The target is a GerMN domain-containing protein from Streptomycetaceae.

Target sequence: MLSLVLSPEGTIVTTAQDQTAEPSAQVAVTLDGCAKEDARAVLTALSTSFPSDRSADDLPDDDETGRPTIWTATYDVSQTLALPGPARLSEPVTVTAQGGYRAVDRLRESLAEAFAVRVVGTAAGDQEQEAQLRLDNQ

Starting nanobody, numbered sequentially along the chain: QVQLQESGGGLVQAGGSLRLSCKASGILSRMNIVTWYRQAPGKERELVALIRKFGTTHTVDSVKGRFTISRDNVQNTVYLEMNNLKPEDTAVYYCNALELGSGKNYWGQGTQVTVSS

Co-folded model of the target and the binder:
């Protein structure tokens, strides 16, 4: 309750102190070692559900020489906007998600609408976790 | 708020080594991800390596086995150890720190690495 009252609305709760989502609702996502098309499929599925700091045109252009081997994005999972439909991967993808416990769980649940999802690793602190999620075709 | 300062760049012959430092003016352990990027003249900035709050690291394939990212939370510093340097590693190297709670990304000013053949 330390974040009171700088709002111009005159309410005691000045949610405007940050003008951003609660810290427990942010999830940082990293993809490593997957094809660009698979990264696009995963990030598109997440963007269906959650606002992101990354726009769809942030992905590198397709070219013949290769792909970035690491992709990062941050999502606000405070509200699920829509559920993604099933999507296709050319090979399994590992997503590392970092954030509050409920936030990471919500992100995982949304991915499970589009992919088969397994938790393959975790690390945890008091208020946050890091989960490694393996995504396959359903 | 948090300021990042890169150091440790310089001129080195191919096959040589450098260690870059990214020192934070605040508490680095609050940063959820610290990332090294590099940008060569006329090219887009590219991710090189990152380290997450709980210690997991990722390194792009082009430098895997040669570059190692690490962190010292007591010194508020992230390192990029670069070995077996090649001319194509020539770039300005930047560090970035993401603080999830505030949604803020902090950037350093960069340090030049030049690898001569």
């Amino acid at each position: 309750m330390l974040s009171l009252v700088l709002s111009p609305e005159g309410t005691i709760v000045t949610t405007a102190q940050d003008q951003t989502a609660e810290p427990s609702a942010q999830v940082a996502v990293t993809l490593d070692g997957c094809a660009k098309e698979d990264a696009r499929a995963v990030l598109t599925a997440l963007s269906t559900s959650f606002p992101s700091d990354r726009s769809a045109d942030d992905l590198p252009d397709d070219d013949e020489t290769g792909r970035p081997t690491i992709w990062t994005a941050t999502y606000d999972v405070s509200q699920t906007l829509a559920l993604p439909g099933p999507a296709r991967l050319s090979e399994p993808v590992t997503v590392t998600a970092q954030g509050g416990y409920r936030a990471v769980d919500r992100l995982r649940e949304s991915l499970a609408e589009a992919f088969a999802v397994r938790v393959v690793g975790t690390a945890a602190g008091d208020q946050e976790q890091e989960a490694q999620l393996r995504l396959d075709n359903q | 708020q948090v300021q990042l300062q890169e150091s440790g760049g310089g001129l080195v012959q191919a096959g040589g080594s450098l260690r870059l430092s990214c020192k934070a003016s605040g508490i680095l352990s609050r940063m959820n991800i610290v990332t090294w990027y590099r940008q060569a003249p006329g090219k887009e900035r590219e991710l090189v390596a990152l380290i997450r709050k709980f210690g997991t690291t990722h390194t792009v394939d082009s430098v895997k086995g040669r570059f190692t990212i690490s962190r010292d939370n007591v010194q508020n510093t992230v390192y990029l150890e670069m070995n077996n340097l090649k001319p194509e590693d020539t770039a300005v190297y930047y560090c970035n720190a993401l603080e999830l709670g505030s949604g803020k990304n902090y950037w350093g000013q960069g340090t030049q690495v030049t690898v001569s053949s």

All structures and effects on binding described here were computed, not measured.

With N32S+F54N+T56S+L98G, predicted affinity stood far below that of the starting design. The variant could not be placed reliably on the target. Originally, the binder's Phe54 in CDR2 had covered the target's Ala123, Ala124, Gly125, Glu128 and Glu130, while its Asn32 and Thr56 hydrogen-bonded to Glu128 and Glu130 respectively. Smaller side chains may have left this surface poorly covered.

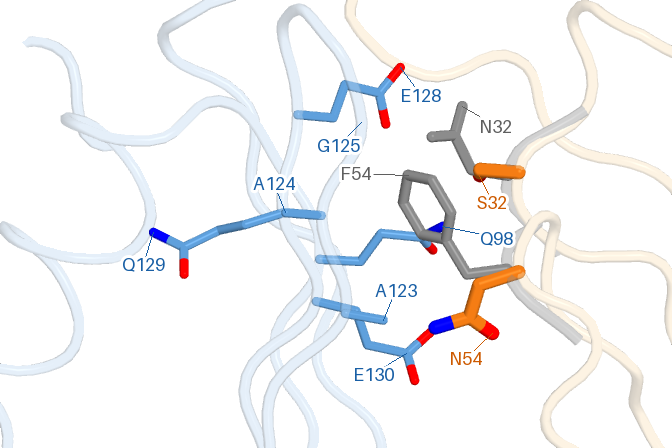
F54N and N32S laid onto the earlier pose near target Gln98, Glu128 and Glu130, with old side chains gray, new ones orange and target residues blue. The close-ups each come from a single predicted structure, whose polar contacts are dashed; the discussion ignores those that don't recur across predictions.

As for I33H+L50W+F54Y+T56K, the binder ended up binding far worse in the prediction. No dependable complex emerged. The binder's Ile33 and Leu50 had only grazed the strands around target Thr30, so bulkier rings might have crowded them, and Thr56's hydrogen bond to Glu130 was also at stake. The causes could not be separated.

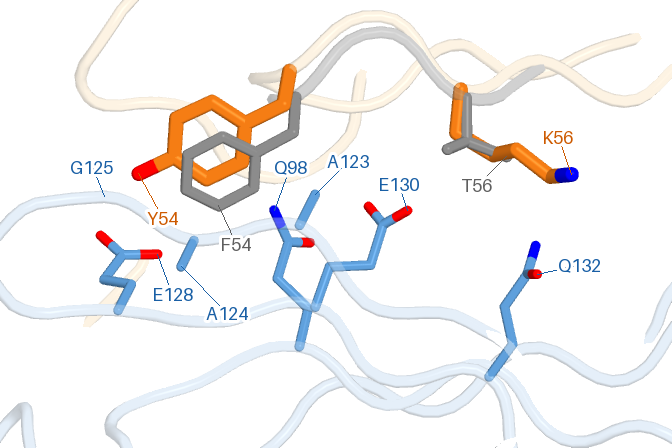
F54Y and T56K laid onto the earlier pose near target Glu128, Glu130 and Gln132.

The computed effect of F54I+G101P was strongly unfavorable. Again the binding mode was unresolved. Branched isoleucine may have fitted the target's Ala123 to Gly125 poorly, or proline may have constrained CDR3, where Gly101 had just brushed target Pro23.

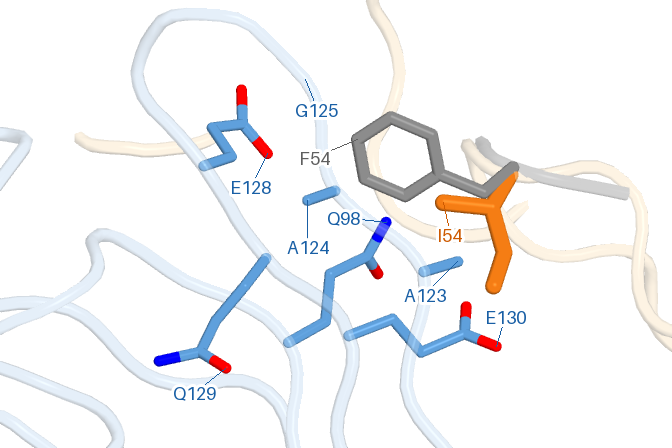
F54I laid onto the earlier pose beside target Ala123, Ala124 and Gly125.

Predicted affinity after H58V+G101N rose above that of the starting design, making this the incumbent. In CDR2, Val58 stayed against the target's Asp32 and Ile70 but gave up histidine's hydrogen bond to Asp32 and its contact with Thr30. The binder's Asn101 reached target Ser24, while its Arg52 lost a salt bridge to Glu130. Those lost polar bonds appeared dispensable, though neither substitution could be credited alone.

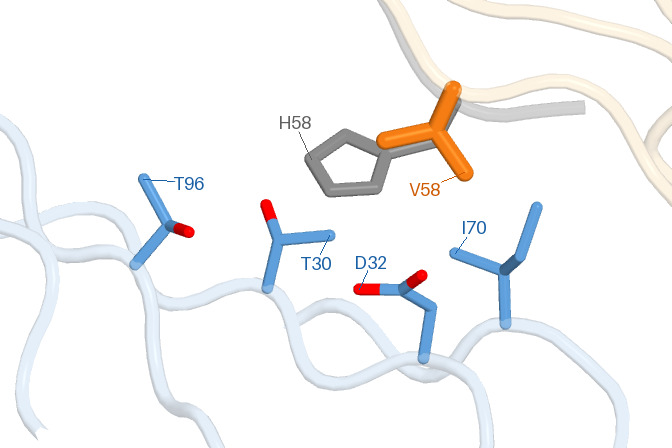
H58V beside target Thr30, Asp32 and Ile70.

With I33Y+F54H+L100E+N101Y, modelled binding became far weaker than the incumbent's. No trustworthy placement was found. In CDR3, Leu100 had rested against the target's Gln26, Val27, Ala28 and Thr74. Putting a charge on that uncharged patch was plausibly costly, as was placing a more polar ring at binder position 54.

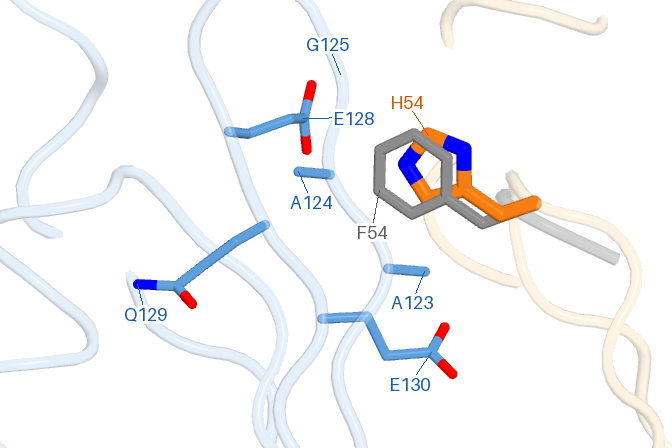
F54H laid onto the earlier pose near target Ala123, Gly125 and Glu130.

L50V+F54L+T59L+L100M had a strongly unfavorable predicted effect. The complex was too uncertain to inspect. Every new side chain was hydrophobic, but the binder's contact points at positions 54 and 100 changed shape together, as did Leu50 and Thr59 at the margin of target Ile70. Hydrophobicity alone did not seem sufficient.

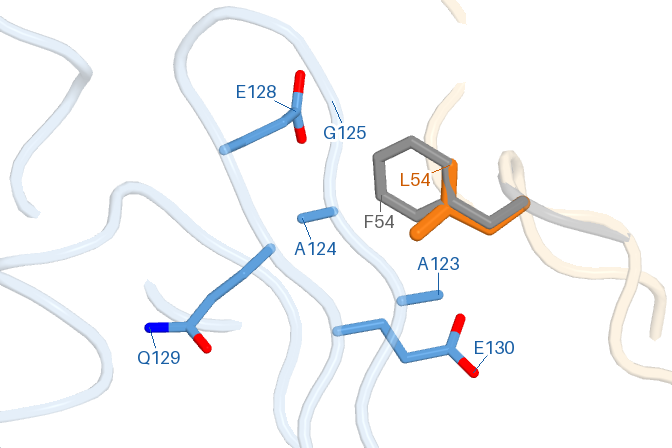
F54L laid onto the earlier pose near target Ala123, Gly125 and Glu130.

After R52F+F54L+V58N+N101S, computed affinity stood above the incumbent's, and this design replaced it. The binder's Phe52 retained arginine's contacts with target Thr96 and Gln98 and added Thr30 and Glu130, suggesting that a flat ring suited this stretch of sheet. Leu54 covered the same residues as phenylalanine and gained a backbone hydrogen bond to Glu130, so leucine there was unlikely to explain the previous loss by itself. Asn58 hydrogen-bonded to Thr30 while staying against Ile70, and Ser101 merely skimmed Pro23. The binder's Asn32 lost its bond to Glu128 and traded a backbone hydrogen bond with Gln98 for a side-chain one. The gain belonged to the combination.

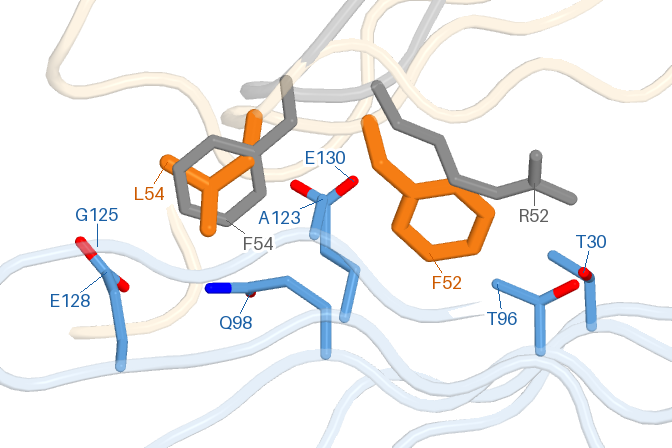
F54L and R52F among target Thr30, Thr96, Gln98, Glu128 and Glu130.

As for L50F+T57K+L100I+S101L, the nanobody was predicted to bind far worse. It settled in a different position. The binder's Phe50 extended to target Asp32 and Thr96, and Lys57 made a backbone hydrogen bond to Gln132. However, Ile100 lost Gln26 and Val27, Leu101 found no lasting partner, and Asn58 left both Thr30 and Ile70. The new contacts apparently could not make up for those displaced.

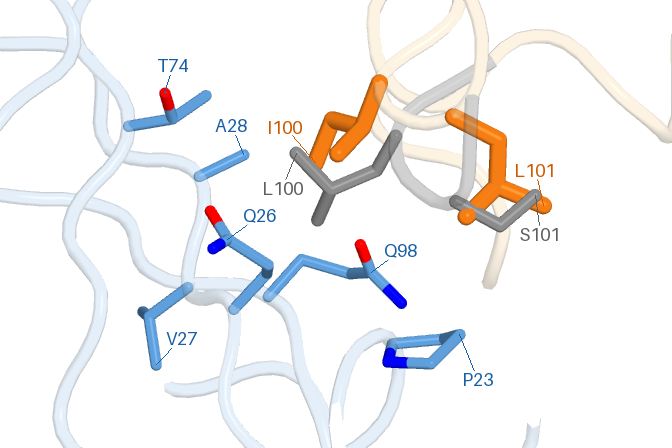
L100I and S101L near target Pro23, Gln26, Val27, Ala28 and Thr74.

The modelled effect of I33V+G103R was favorable, and both substitutions entered the incumbent. In CDR1, Val33 touched target Ala28 more lightly than isoleucine had. In CDR3, Arg103 just reached Gln26, where glycine had made no consistent contact. The binder's framework Glu46 also gained a salt bridge to target Arg67. Added positive charge might have suited this acidic target, but the contacts at the substituted positions explained little.

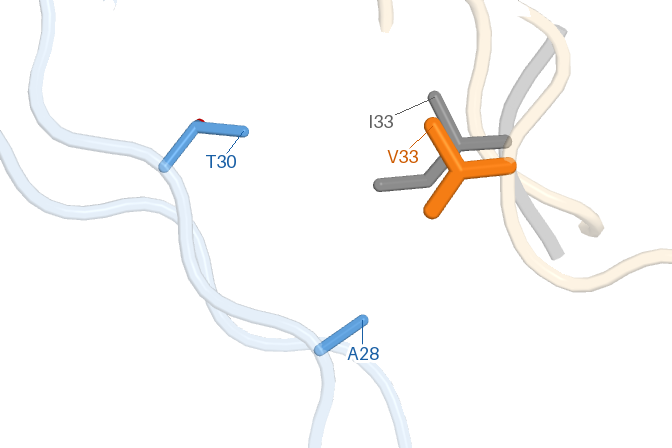
I33V beside target Ala28 and Thr30.

With N32G+F52E+N58D+R103M, expected affinity fell far below the incumbent's. No credible binding arrangement remained. The binder's Phe52 had spanned target Ala28, Thr30, Thr96, Gln98 and Glu130, and its Asn32 and Asn58 had supplied hydrogen bonds to Gln98 and Thr30. The new carboxylates were probably unwelcome near the target's Glu130 and Asp32.

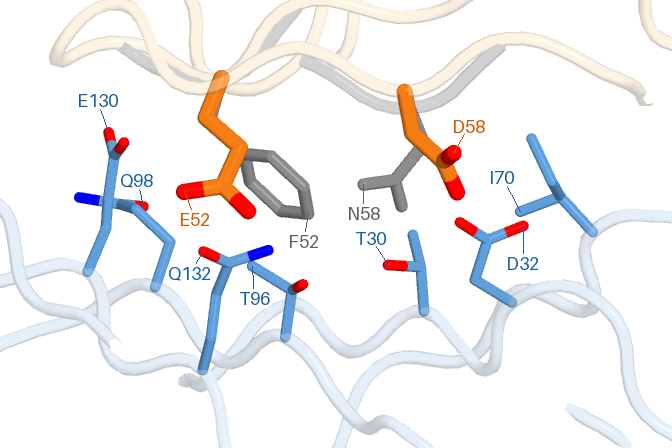
F52E and N58D laid onto the earlier pose near target Thr30, Asp32 and Glu130.

K53R+L100F left the binder binding far worse in the model. In CDR2, Arg53 preserved lysine's salt bridge to target Glu128 and its backbone bond to Glu130, but no longer nestled against Glu128. Phe100 held Ala28 and exchanged Gln26, Val27 and Thr74 for Thr72. The binder moved, and its Glu46 lost the bridge to Arg67. Preserving charge and hydrophobic character did not preserve the fit.

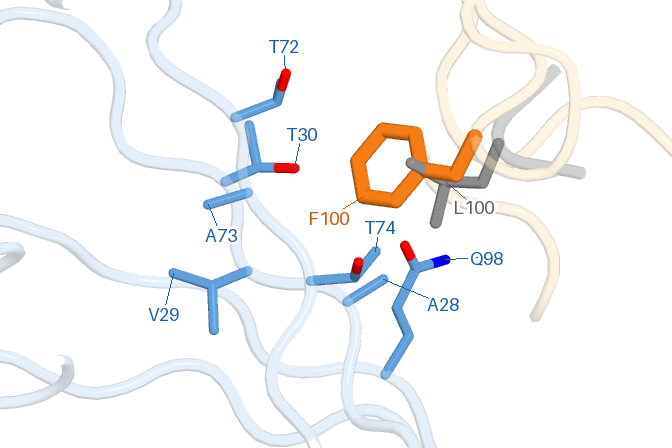
L100F near target Ala28, Thr72 and Thr74, with the old binder laid onto the new pose.

For L54I+T59Y, the predicted effect was strongly unfavorable. The binder's Ile54 kept the backbone bond to target Glu130 and most of leucine's neighbors but lost Gly125. Tyr59, like threonine, only grazed Asp32 and Ile70. Branching close to the backbone may have suited position 54 poorly, although such modest contact changes did not account for so large a drop.

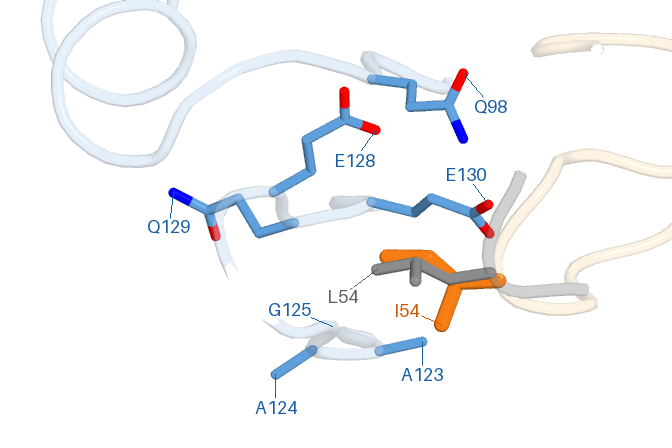
L54I beside target Ala123, Gly125, Glu128 and Glu130.

Computed affinity after N32F+K53L stood far below the incumbent's. The binder's Phe32 lost asparagine's hydrogen bond to target Gln98 and found no stable replacement. Leu53 kept the backbone bond to Glu130 but could not form lysine's salt bridge with Glu128. The binder slid, and Leu100 left Thr74. These sites appeared to call for polar partners, though their contributions were not isolated.

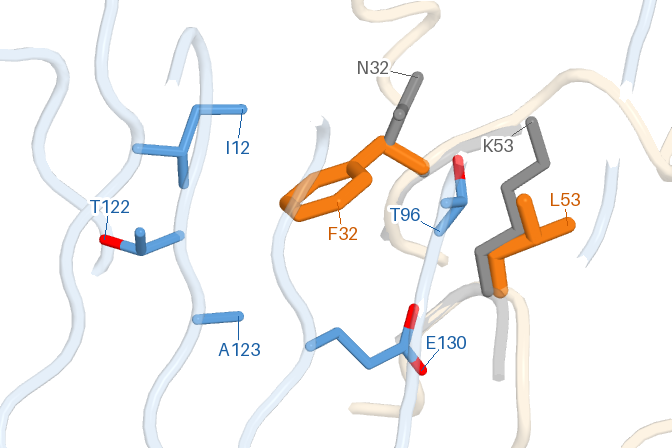
K53L and N32F near target Thr96, Ala123 and Glu130, with the old binder laid onto the new pose.

As for N32E+L100V, the binder ended up with weaker predicted binding. Its Glu32 still met target Gln98, now through packing and a backbone hydrogen bond. The shorter Val100 contacted Ala28 and Thr72 but relinquished Gln26, Val27 and Thr74. As the binder repositioned, it gained a backbone bond from Gly55 to Glu130, but its Phe52 left Ala28 and its Glu46 left Arg67. Valine may have lacked the reach to hold CDR3 in place.

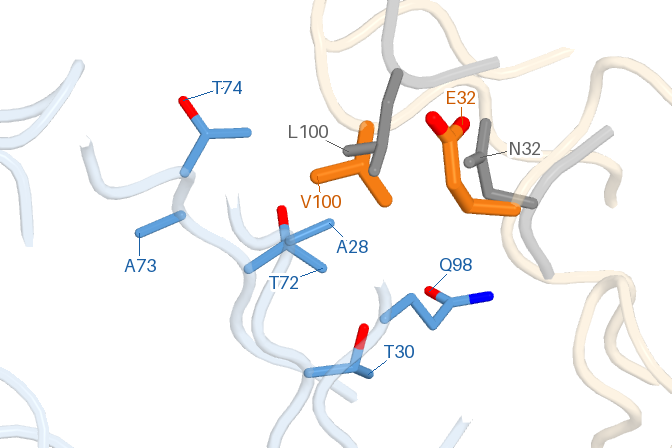
L100V and N32E near target Ala28, Thr72 and Gln98, with the old binder laid onto the new pose.

The modelled effect of L54F+L100F was strongly unfavorable. The binder's Phe54 reproduced leucine's contacts, and Phe100 kept leucine's while adding target Ser24. Elsewhere, binder Asn32 regained its bond to Glu128, but Thr56 lost packing against Glu130 and Gln132, the bridge from Glu46 to Arg67 broke, and binder Asp61 approached the like-charged target Asp32. The larger rings may have disturbed the wider fit, since their own contacts did not explain the decline.

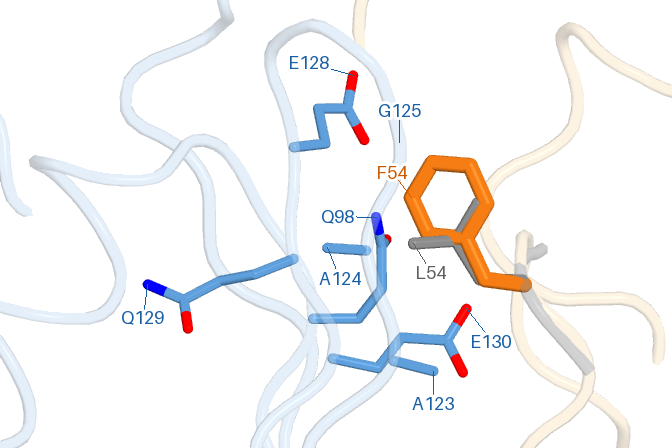
L54F beside target Ala123, Gly125, Glu128 and Glu130.

The best design was therefore the incumbent established by I33V+G103R. It carried I33V+R52F+F54L+H58N+G101S+G103R relative to the start, had a confidently modelled interface and was predicted to bind far better.

Final sequence: QVQLQESGGGLVQAGGSLRLSCKASGILSRMNVVTWYRQAPGKERELVALIFKLGTTNTVDSVKGRFTISRDNVQNTVYLEMNNLKPEDTAVYYCNALELSSRKNYWGQGTQVTVSS

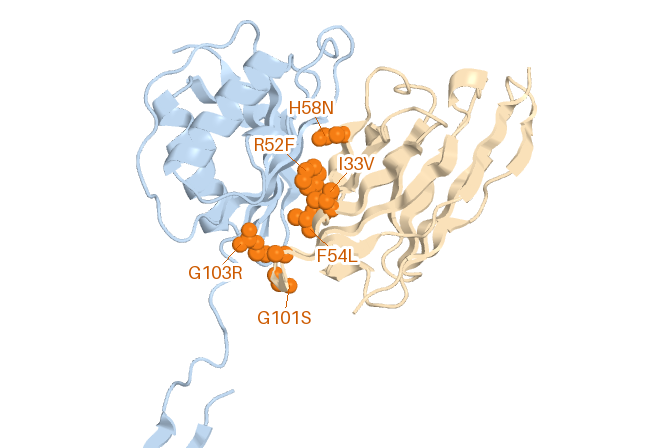
The final complex, with the target pale blue, the binder pale orange and side chains differing from the start as orange spheres.

The predictions favored a binder that lays CDR2 across the target's strands. That meant an aromatic Phe52 over target Thr30, Thr96 and Gln98, and Leu54 against Ala123 to Gly125 and Glu128 to Glu130. Around them, the favored polar partners were binder Lys53 for target Glu128, Thr56 for Glu130, Asn58 for Thr30 and Asn32 for Gln98, with backbone hydrogen bonds from CDR2 to Glu130. In CDR3, Leu100 best suited the patch formed by target Gln26, Val27, Ala28 and Thr74, and every design replacing it scored worse. The framework contributed Leu47 and Val60 against target Ile70, and Glu46 against Arg67, although binder Arg38 remained close to that same positive charge.

The predictions disfavored designs with new acidic side chains at the interface, bulky rings at binder positions 33, 50 or 100, isoleucine or polar residues at 54, or a nonpolar residue at 53. Because substitutions always came in groups, these preferences remained inferences about individual positions. Overall, the computed results favored an undisturbed fit across both CDR2 and CDR3 over extra contacts at any one spot.